Researcher: The target is an HxlR-type helix-turn-helix domain protein from Bacteroidota, and the binder is a 68-residue minibinder.

Target sequence: MENQDLKSEKKFKEYFNLANSSRNFSCPVRDVVAHVSDKWSLLVVYALAGDGTLRFNELKSKIGDVSQRMLTVTVRKLEQDGLVKRTIYPEVPPRVEYQLTSLGMELLNKLVPLIDWAQENSNLIISSRKKAAK

Starting binder: SYLEAFEAMVEEAKKEGMKEAYKEGKELLDIFKRLGPKTPEQEKQLYLIGVLQFFLAIEAEAAASSNN

Modelled complex:
């Protein structure tokens, strides 16, 4: 007879060990979910999902009203989280390209329905807040 | 279409006198046109991203006005 509690315990132990391997553990769930409210992160992920692979200046032109500094910070953050892959080709000058990872594509596909759900339920949330504030 | 629906929402902010939210919405519209969604599904994704960002801009402007 297969024991579901044993499988769940193994998964929890694996996660707990990973969390304890870092001196300054940051919750990866909260960090990833925080991208939902980050304008530039969402637009970068969207652009790469649609166009595949883009150079930095192509990405900047496609989004438009983003500064070079802000876009640099944004793509670095997404790369650190494993959502964007940066590839450097040894040309003169070097060609740098960005593309969405499988994880980044999955994130977009999860975040959009979450936003949709929140939009659809916004009146209920607002009504609940008004009752609580009385 | 979703893009037309978003544009109408942005114009409503102008009618309500929400100057900063209107500016953000116009910026988002320009970005959306440059990104050029090719399918209805891509257009819906962009719409939802835009609605979230636009609503955040409305919230921020309303909060600033209440501090008069």
């Amino acid at each position: 007879m297969e024991n579901q509690d044993l499988k769940s315990e193994k998964k929890f132990k694996e996660y707990f060990n990973l969390a304890n391997s870092s001196r300054n553990f940051s919750c990866p769930v909260r960090d990833v979910v925080a991208h939902v409210s980050d304008k530039w992160s969402l637009l970068v992920v969207y652009a790469l999902a649609g166009d595949g692979t883009l150079r930095f200046n192509e990405l900047k032109s496609k989004i438009g009203d983003v500064s070079q500094r802000m876009l640099t910070v944004t793509v670095r953050k997404l790369e650190q989280d494993g959502l964007v892959k940066r590839t450097i080709y040894p040309e003169v000058p070097p060609r740098v390209e960005y593309q969405l990872t499988s994880l980044g594509m999955e994130l977009l596909n999860k975040l959009v329905p979450l936003i949709d759900w929140a939009q659809e339920n916004s009146n209920l949330i607002i009504s609940s807040r008004k009752k609580a504030a009385k | 279409s979703y893009l037309e629906a978003f544009e109408a929402m942005v114009e409503e902010a102008k009618k309500e006198g929400m100057k900063e939210a209107y500016k953000e919405g116009k910026e988002l519209l320009d970005i959306f046109k440059r990104l050029g969604p090719k399918t209805p599904e891509q257009e819906k994704q962009l719409y939802l991203i835009g609605v979230l960002q636009f609503f955040l801009a409305i919230e921020a402007e309303a909060a600033a006005s209440s501090n008069n």

What is the site like?

Modeller: It is mostly helical, with hydrophobic target residues such as L42, L43, Y46 and I115 alongside charged K39, D65 and D116. The binder faces it with its second and third helices. All structures and effects here are computed by a model, not measured.

Researcher: What happens with binder mutations F to L at position 32, L to F at position 46 and L to H at position 56?

Modeller: A large predicted loss. Binder L46 rests on target Y46, while F32 and L56 graze target L43 and S37. The variant cannot be placed reliably, and no single mutation can be blamed.

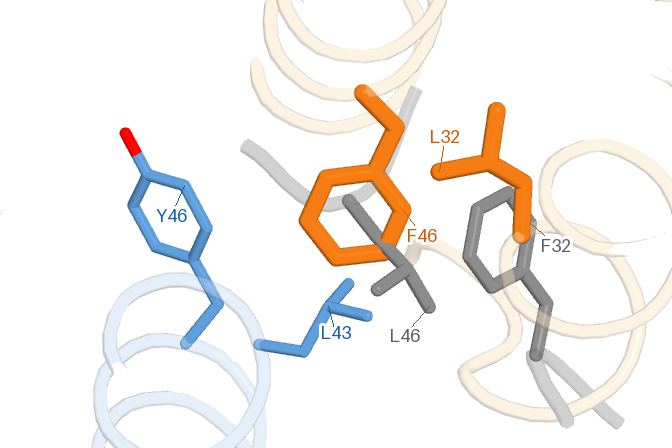
L to F at position 46 and F to L at position 32 near target L43 and Y46, with old side chains gray, new ones orange and target residues blue. Here and below, any dashes link polar atoms that lie close in one sampled model; the discussion ignores those that don't recur across predictions.

Researcher: And R to Y at position 34?

Modeller: Predicted affinity falls. In helix 2, R34 touches target K62 and G64, hydrogen-bonds to the I63 backbone and forms a salt bridge with D65. The tyrosine's contacts are uncertain, leaving the loss unexplained.

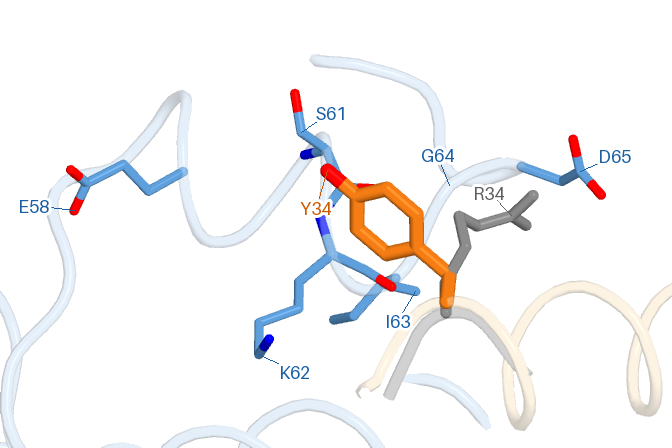
R to Y at position 34, overlaid on the earlier pose near target K62, G64 and D65.

Researcher: What about E to Q at position 24, L to F at position 46 and Y to Q at position 47?

Modeller: That variant is far less likely to bind, by the model. It has no dependable pose. Removing the charge that pairs E24 with target K39 may contribute, as may altering the side chains beside target Y46 and Q119.

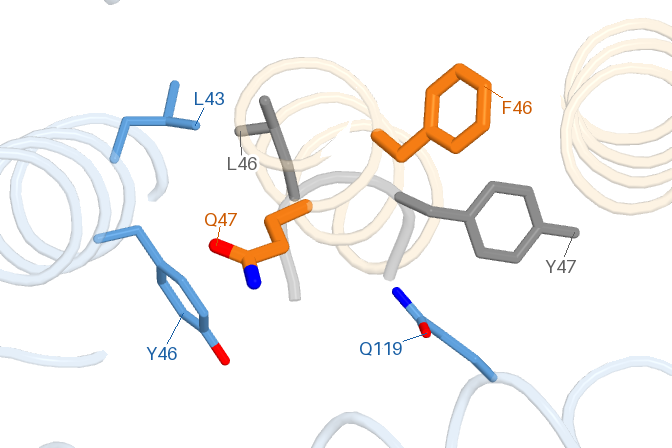
Y to Q at position 47 and L to F at position 46, near target Y46 and Q119.

Researcher: R to H at position 34?

Modeller: It is predicted to be neutral, so the start remains the working design. Histidine keeps only the contact with target G64, suggesting that the D65 salt bridge is dispensable.

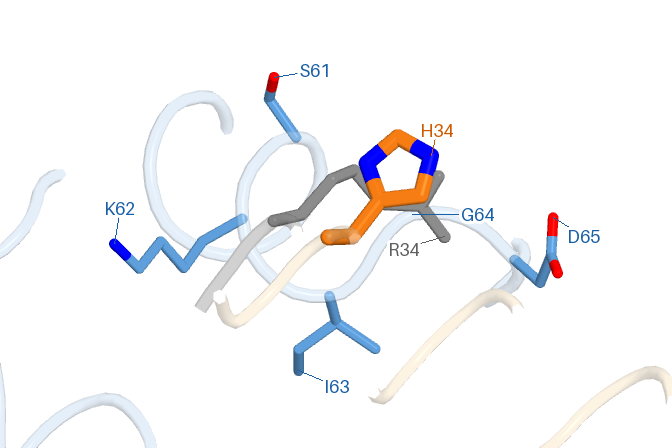
R to H at position 34, beside target G64 and D65.

Researcher: How do E to P at position 27, L to Y at position 28 and L to Q at position 48 fare?

Modeller: Predicted affinity falls sharply. Binder E27 and L28 sit by target K39, and L48 lies against target I115 and D116. The new arrangement is unclear, but proline may disrupt helix 2, and glutamine may suit I115 poorly.

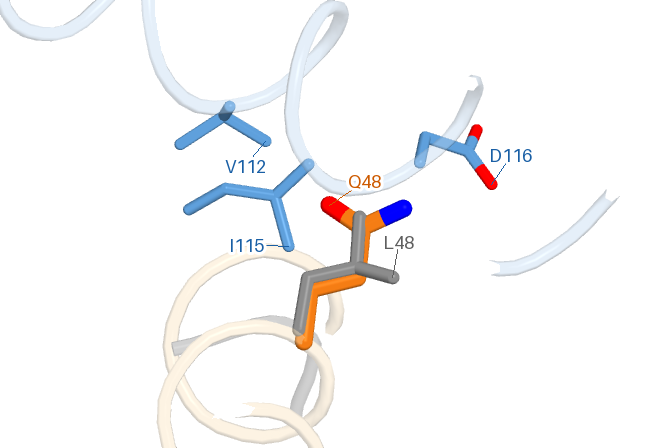
L to Q at position 48, overlaid on the earlier pose near target I115 and D116.

Researcher: K to N at position 44?

Modeller: A poorer predicted binder. K44, in helix 3, forms a salt bridge with target D116. No reliable pose emerges, but short, neutral asparagine cannot supply that charge pair, a plausible cause.

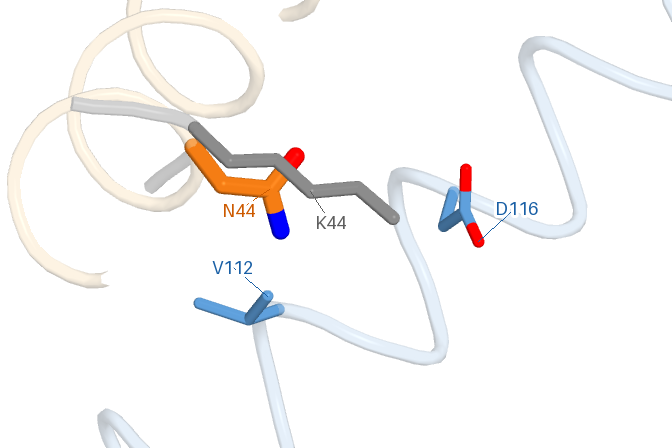
K to N at position 44, near target V112 and D116.

Researcher: Take E to I at position 27, L to N at position 35 and L to M at position 46.

Modeller: Together they are predicted to be strongly deleterious. Binder E27 pairs with target K39, and both leucines touch target Y46. The new contacts are unresolved, though polar asparagine may be a poor partner for that ring.

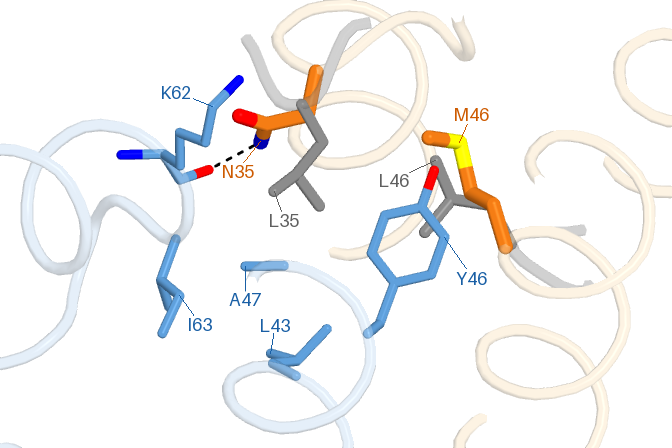
L to N at position 35 and L to M at position 46, near target Y46, A47 and K62.

Researcher: And I to A at position 31, L to M at position 46 and Q to R at position 53?

Modeller: A steep predicted loss, with no trustworthy placement. Alanine may leave a gap where I31 meets target W40, L43 and I63. Arginine may repel target K39, which Q53 touches, and methionine may fit Y46 differently.

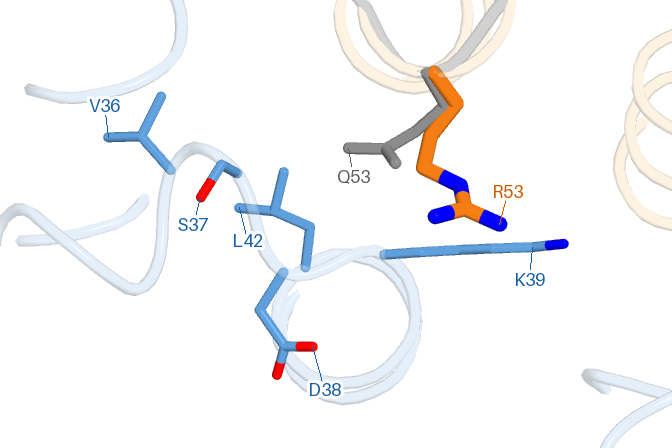
Q to R at position 53, overlaid on the earlier pose near target K39 and L42.

Researcher: What about R to Y at position 34, L to T at position 48 and Q to L at position 53?

Modeller: Predicted affinity rises greatly, and this becomes the working design. The binder shifts. Y34 gives up the salt bridge, hydrogen-bonds to the target's S61 backbone and lies along K62, I63 and G64. T48 keeps target I115 and trades D116 for L111 and V112, while L53 adds target L42 to K39. Binder D30 also no longer sits near the like-charged target D65.

Better hydrophobic matching may explain the gain, but no mutation earns sole credit. Tyrosine alone is a predicted loss, so context matters.

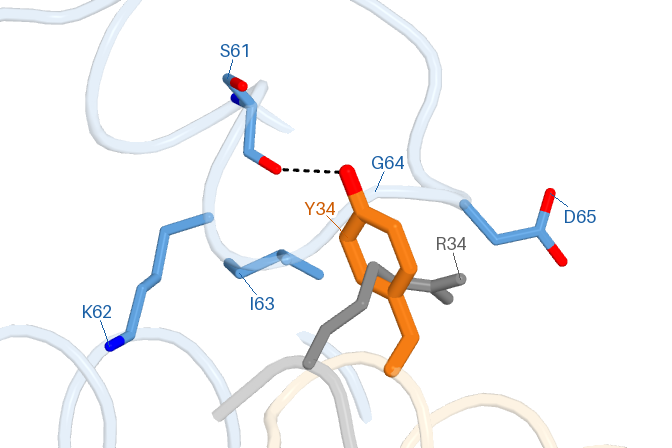
R to Y at position 34, beside target S61, K62, I63 and G64.

Researcher: From there, I to L at position 49?

Modeller: A much poorer predicted binder. I49 sits against target L42, and the variant cannot be positioned with confidence. The side chains are equal in size, so isoleucine's branching probably matters.

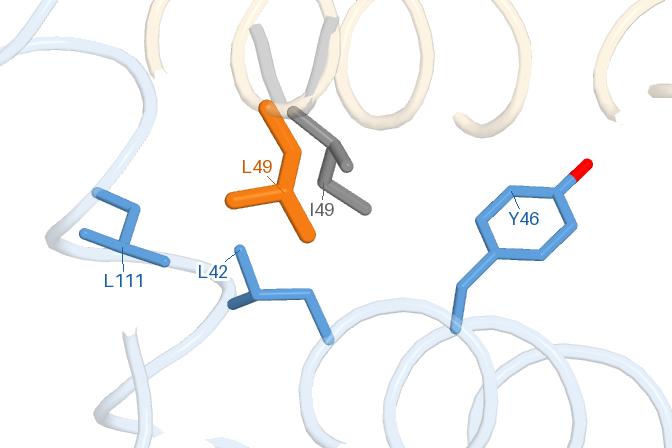
I to L at position 49, overlaid on the earlier pose near target L42, Y46 and L111.

Researcher: E to D at position 24, L to M at position 35 and K to F at position 44?

Modeller: Binding is far less likely, by the model. Binder L35 touches target Y46 and K62, while E24 and K44 pair with target K39 and D116. The new pose is uncertain, but shorter aspartate may strain one salt bridge, and phenylalanine cannot form the other.

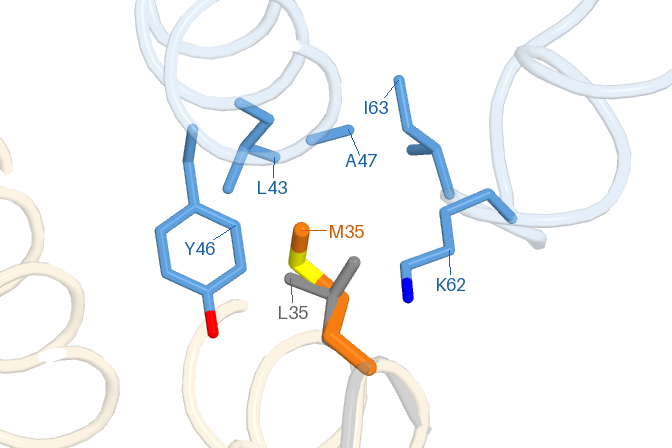
L to M at position 35, overlaid on the earlier pose near target Y46 and K62.

Researcher: And L to M at position 35 alone?

Modeller: A predicted gain, carried into the working design. Methionine keeps target Y46 and K62 and adds I63, perhaps through its longer, flexible chain. The preceding loss therefore probably involves position 24, position 44 or both.

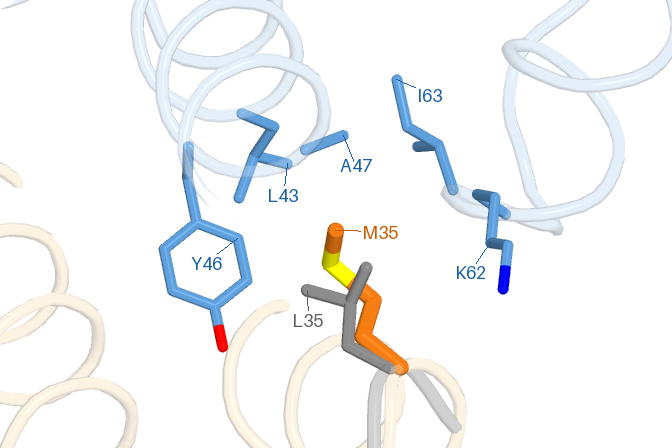
L to M at position 35, beside target Y46, K62 and I63.

Researcher: L to I at position 56?

Modeller: Predicted affinity is about unchanged, and leucine stays. Both side chains touch target S37, which seems tolerant of either shape.

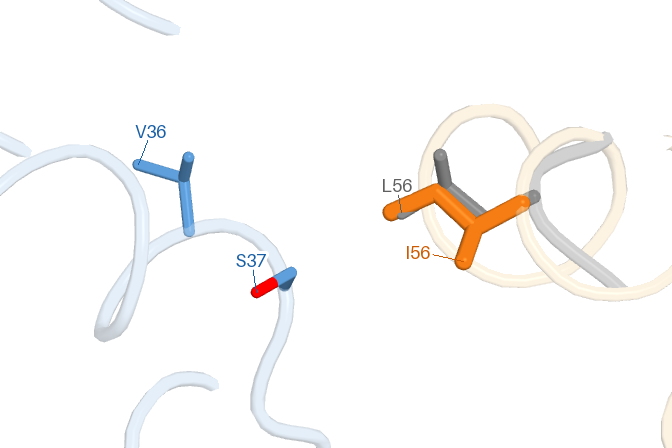
L to I at position 56, near target V36 and S37.

Researcher: How about Y to R at position 34, M to L at position 35 and T to Q at position 48?

Modeller: A large predicted loss, without a credible pose. Two mutations restore starting residues where Y34 and M35 meet target I63. The third puts a longer polar chain where T48 meets target L111, V112 and I115, possibly a poor fit.

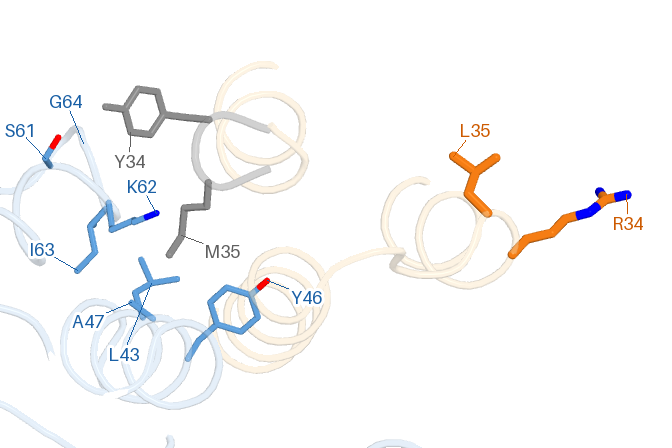
Y to R at position 34 and M to L at position 35, overlaid on the earlier pose near target Y46, S61 and I63.

Researcher: I to E at position 31, K to I at position 44 and Q to E at position 45?

Modeller: The set is predicted to be highly deleterious. Its contacts are unknown, but it removes the partner of target D116. It also adds charges where I31 meets target W40 and L43 and where Q45 meets target Y46 and L108, and burying those would probably be costly.

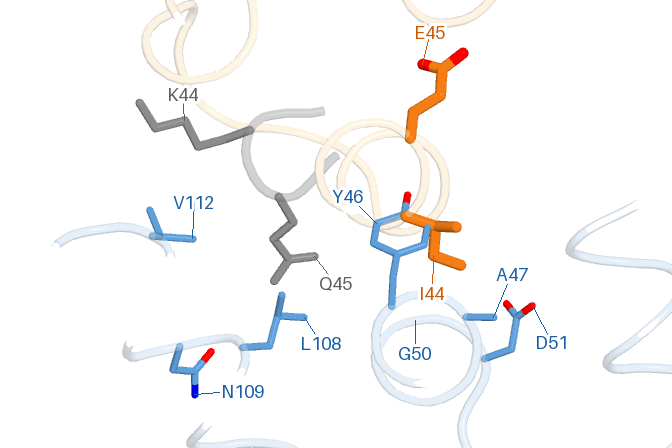
K to I at position 44 and Q to E at position 45, overlaid on the earlier pose near target Y46, L108 and V112.

Researcher: M to Q at position 35, T to W at position 48 and L to Y at position 52?

Modeller: Predicted affinity falls steeply, and no clear pose remains. T48 and L52 both contact target L111 and I115, where aromatic rings may be too bulky. Glutamine may also replace methionine poorly against target Y46 and I63.

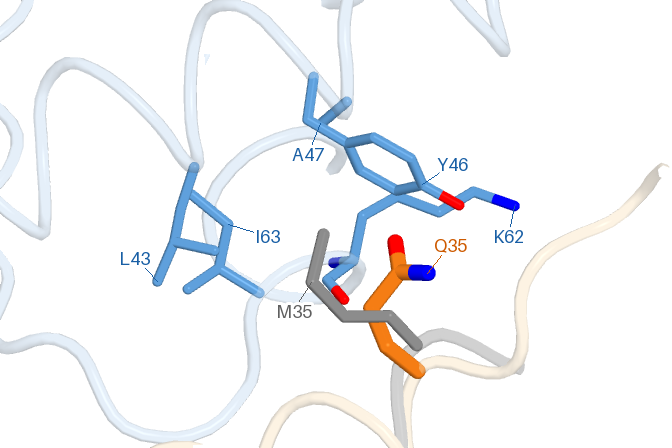
M to Q at position 35, overlaid on the earlier pose near target Y46, K62 and I63.

Researcher: Which design is best overall?

Modeller: The one carrying Y34, M35, T48 and L53, a far better predicted binder than the start, with a confidently modelled interface.

Its sequence: SYLEAFEAMVEEAKKEGMKEAYKEGKELLDIFKYMGPKTPEQEKQLYTIGVLLFFLAIEAEAAASSNN

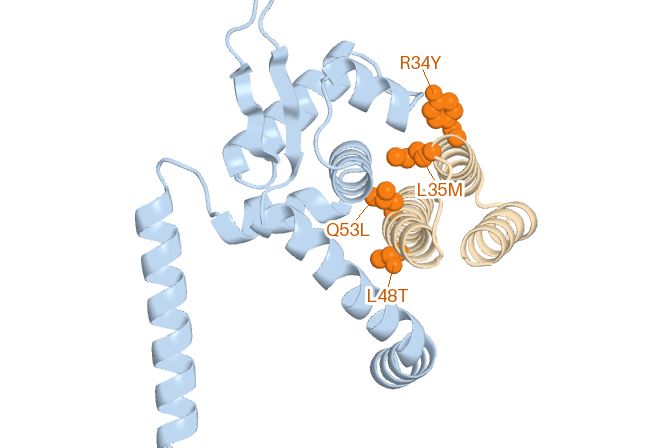
The final complex, with the target pale blue, the binder pale orange and side chains that differ from the start as orange spheres.

Researcher: What does this target want from a binder?

Modeller: The predictions favor closely fitted hydrophobic contacts from two helices. On helix 2, that means nonpolar I31 and F32 against target L43, and flexible M35 reaching target Y46 and I63. On helix 3, Q45 and L46 cover target Y46, I49 and L53 meet target L42, and compact T48 joins L52 against target L111 and I115. Y34, bonded to the target's S61 backbone, is favored in company with T48 and L53, but not alone.

They also favor keeping a positive residue at 44 for target D116 and, less certainly, glutamate at 24 for target K39. The clearest things to avoid are leucine at 49 and asparagine at 44. Combined mutations also argue, more tentatively, against proline in helix 2, small or charged residues at 31, polar ones at 35, and bulky rings at 48 and 52.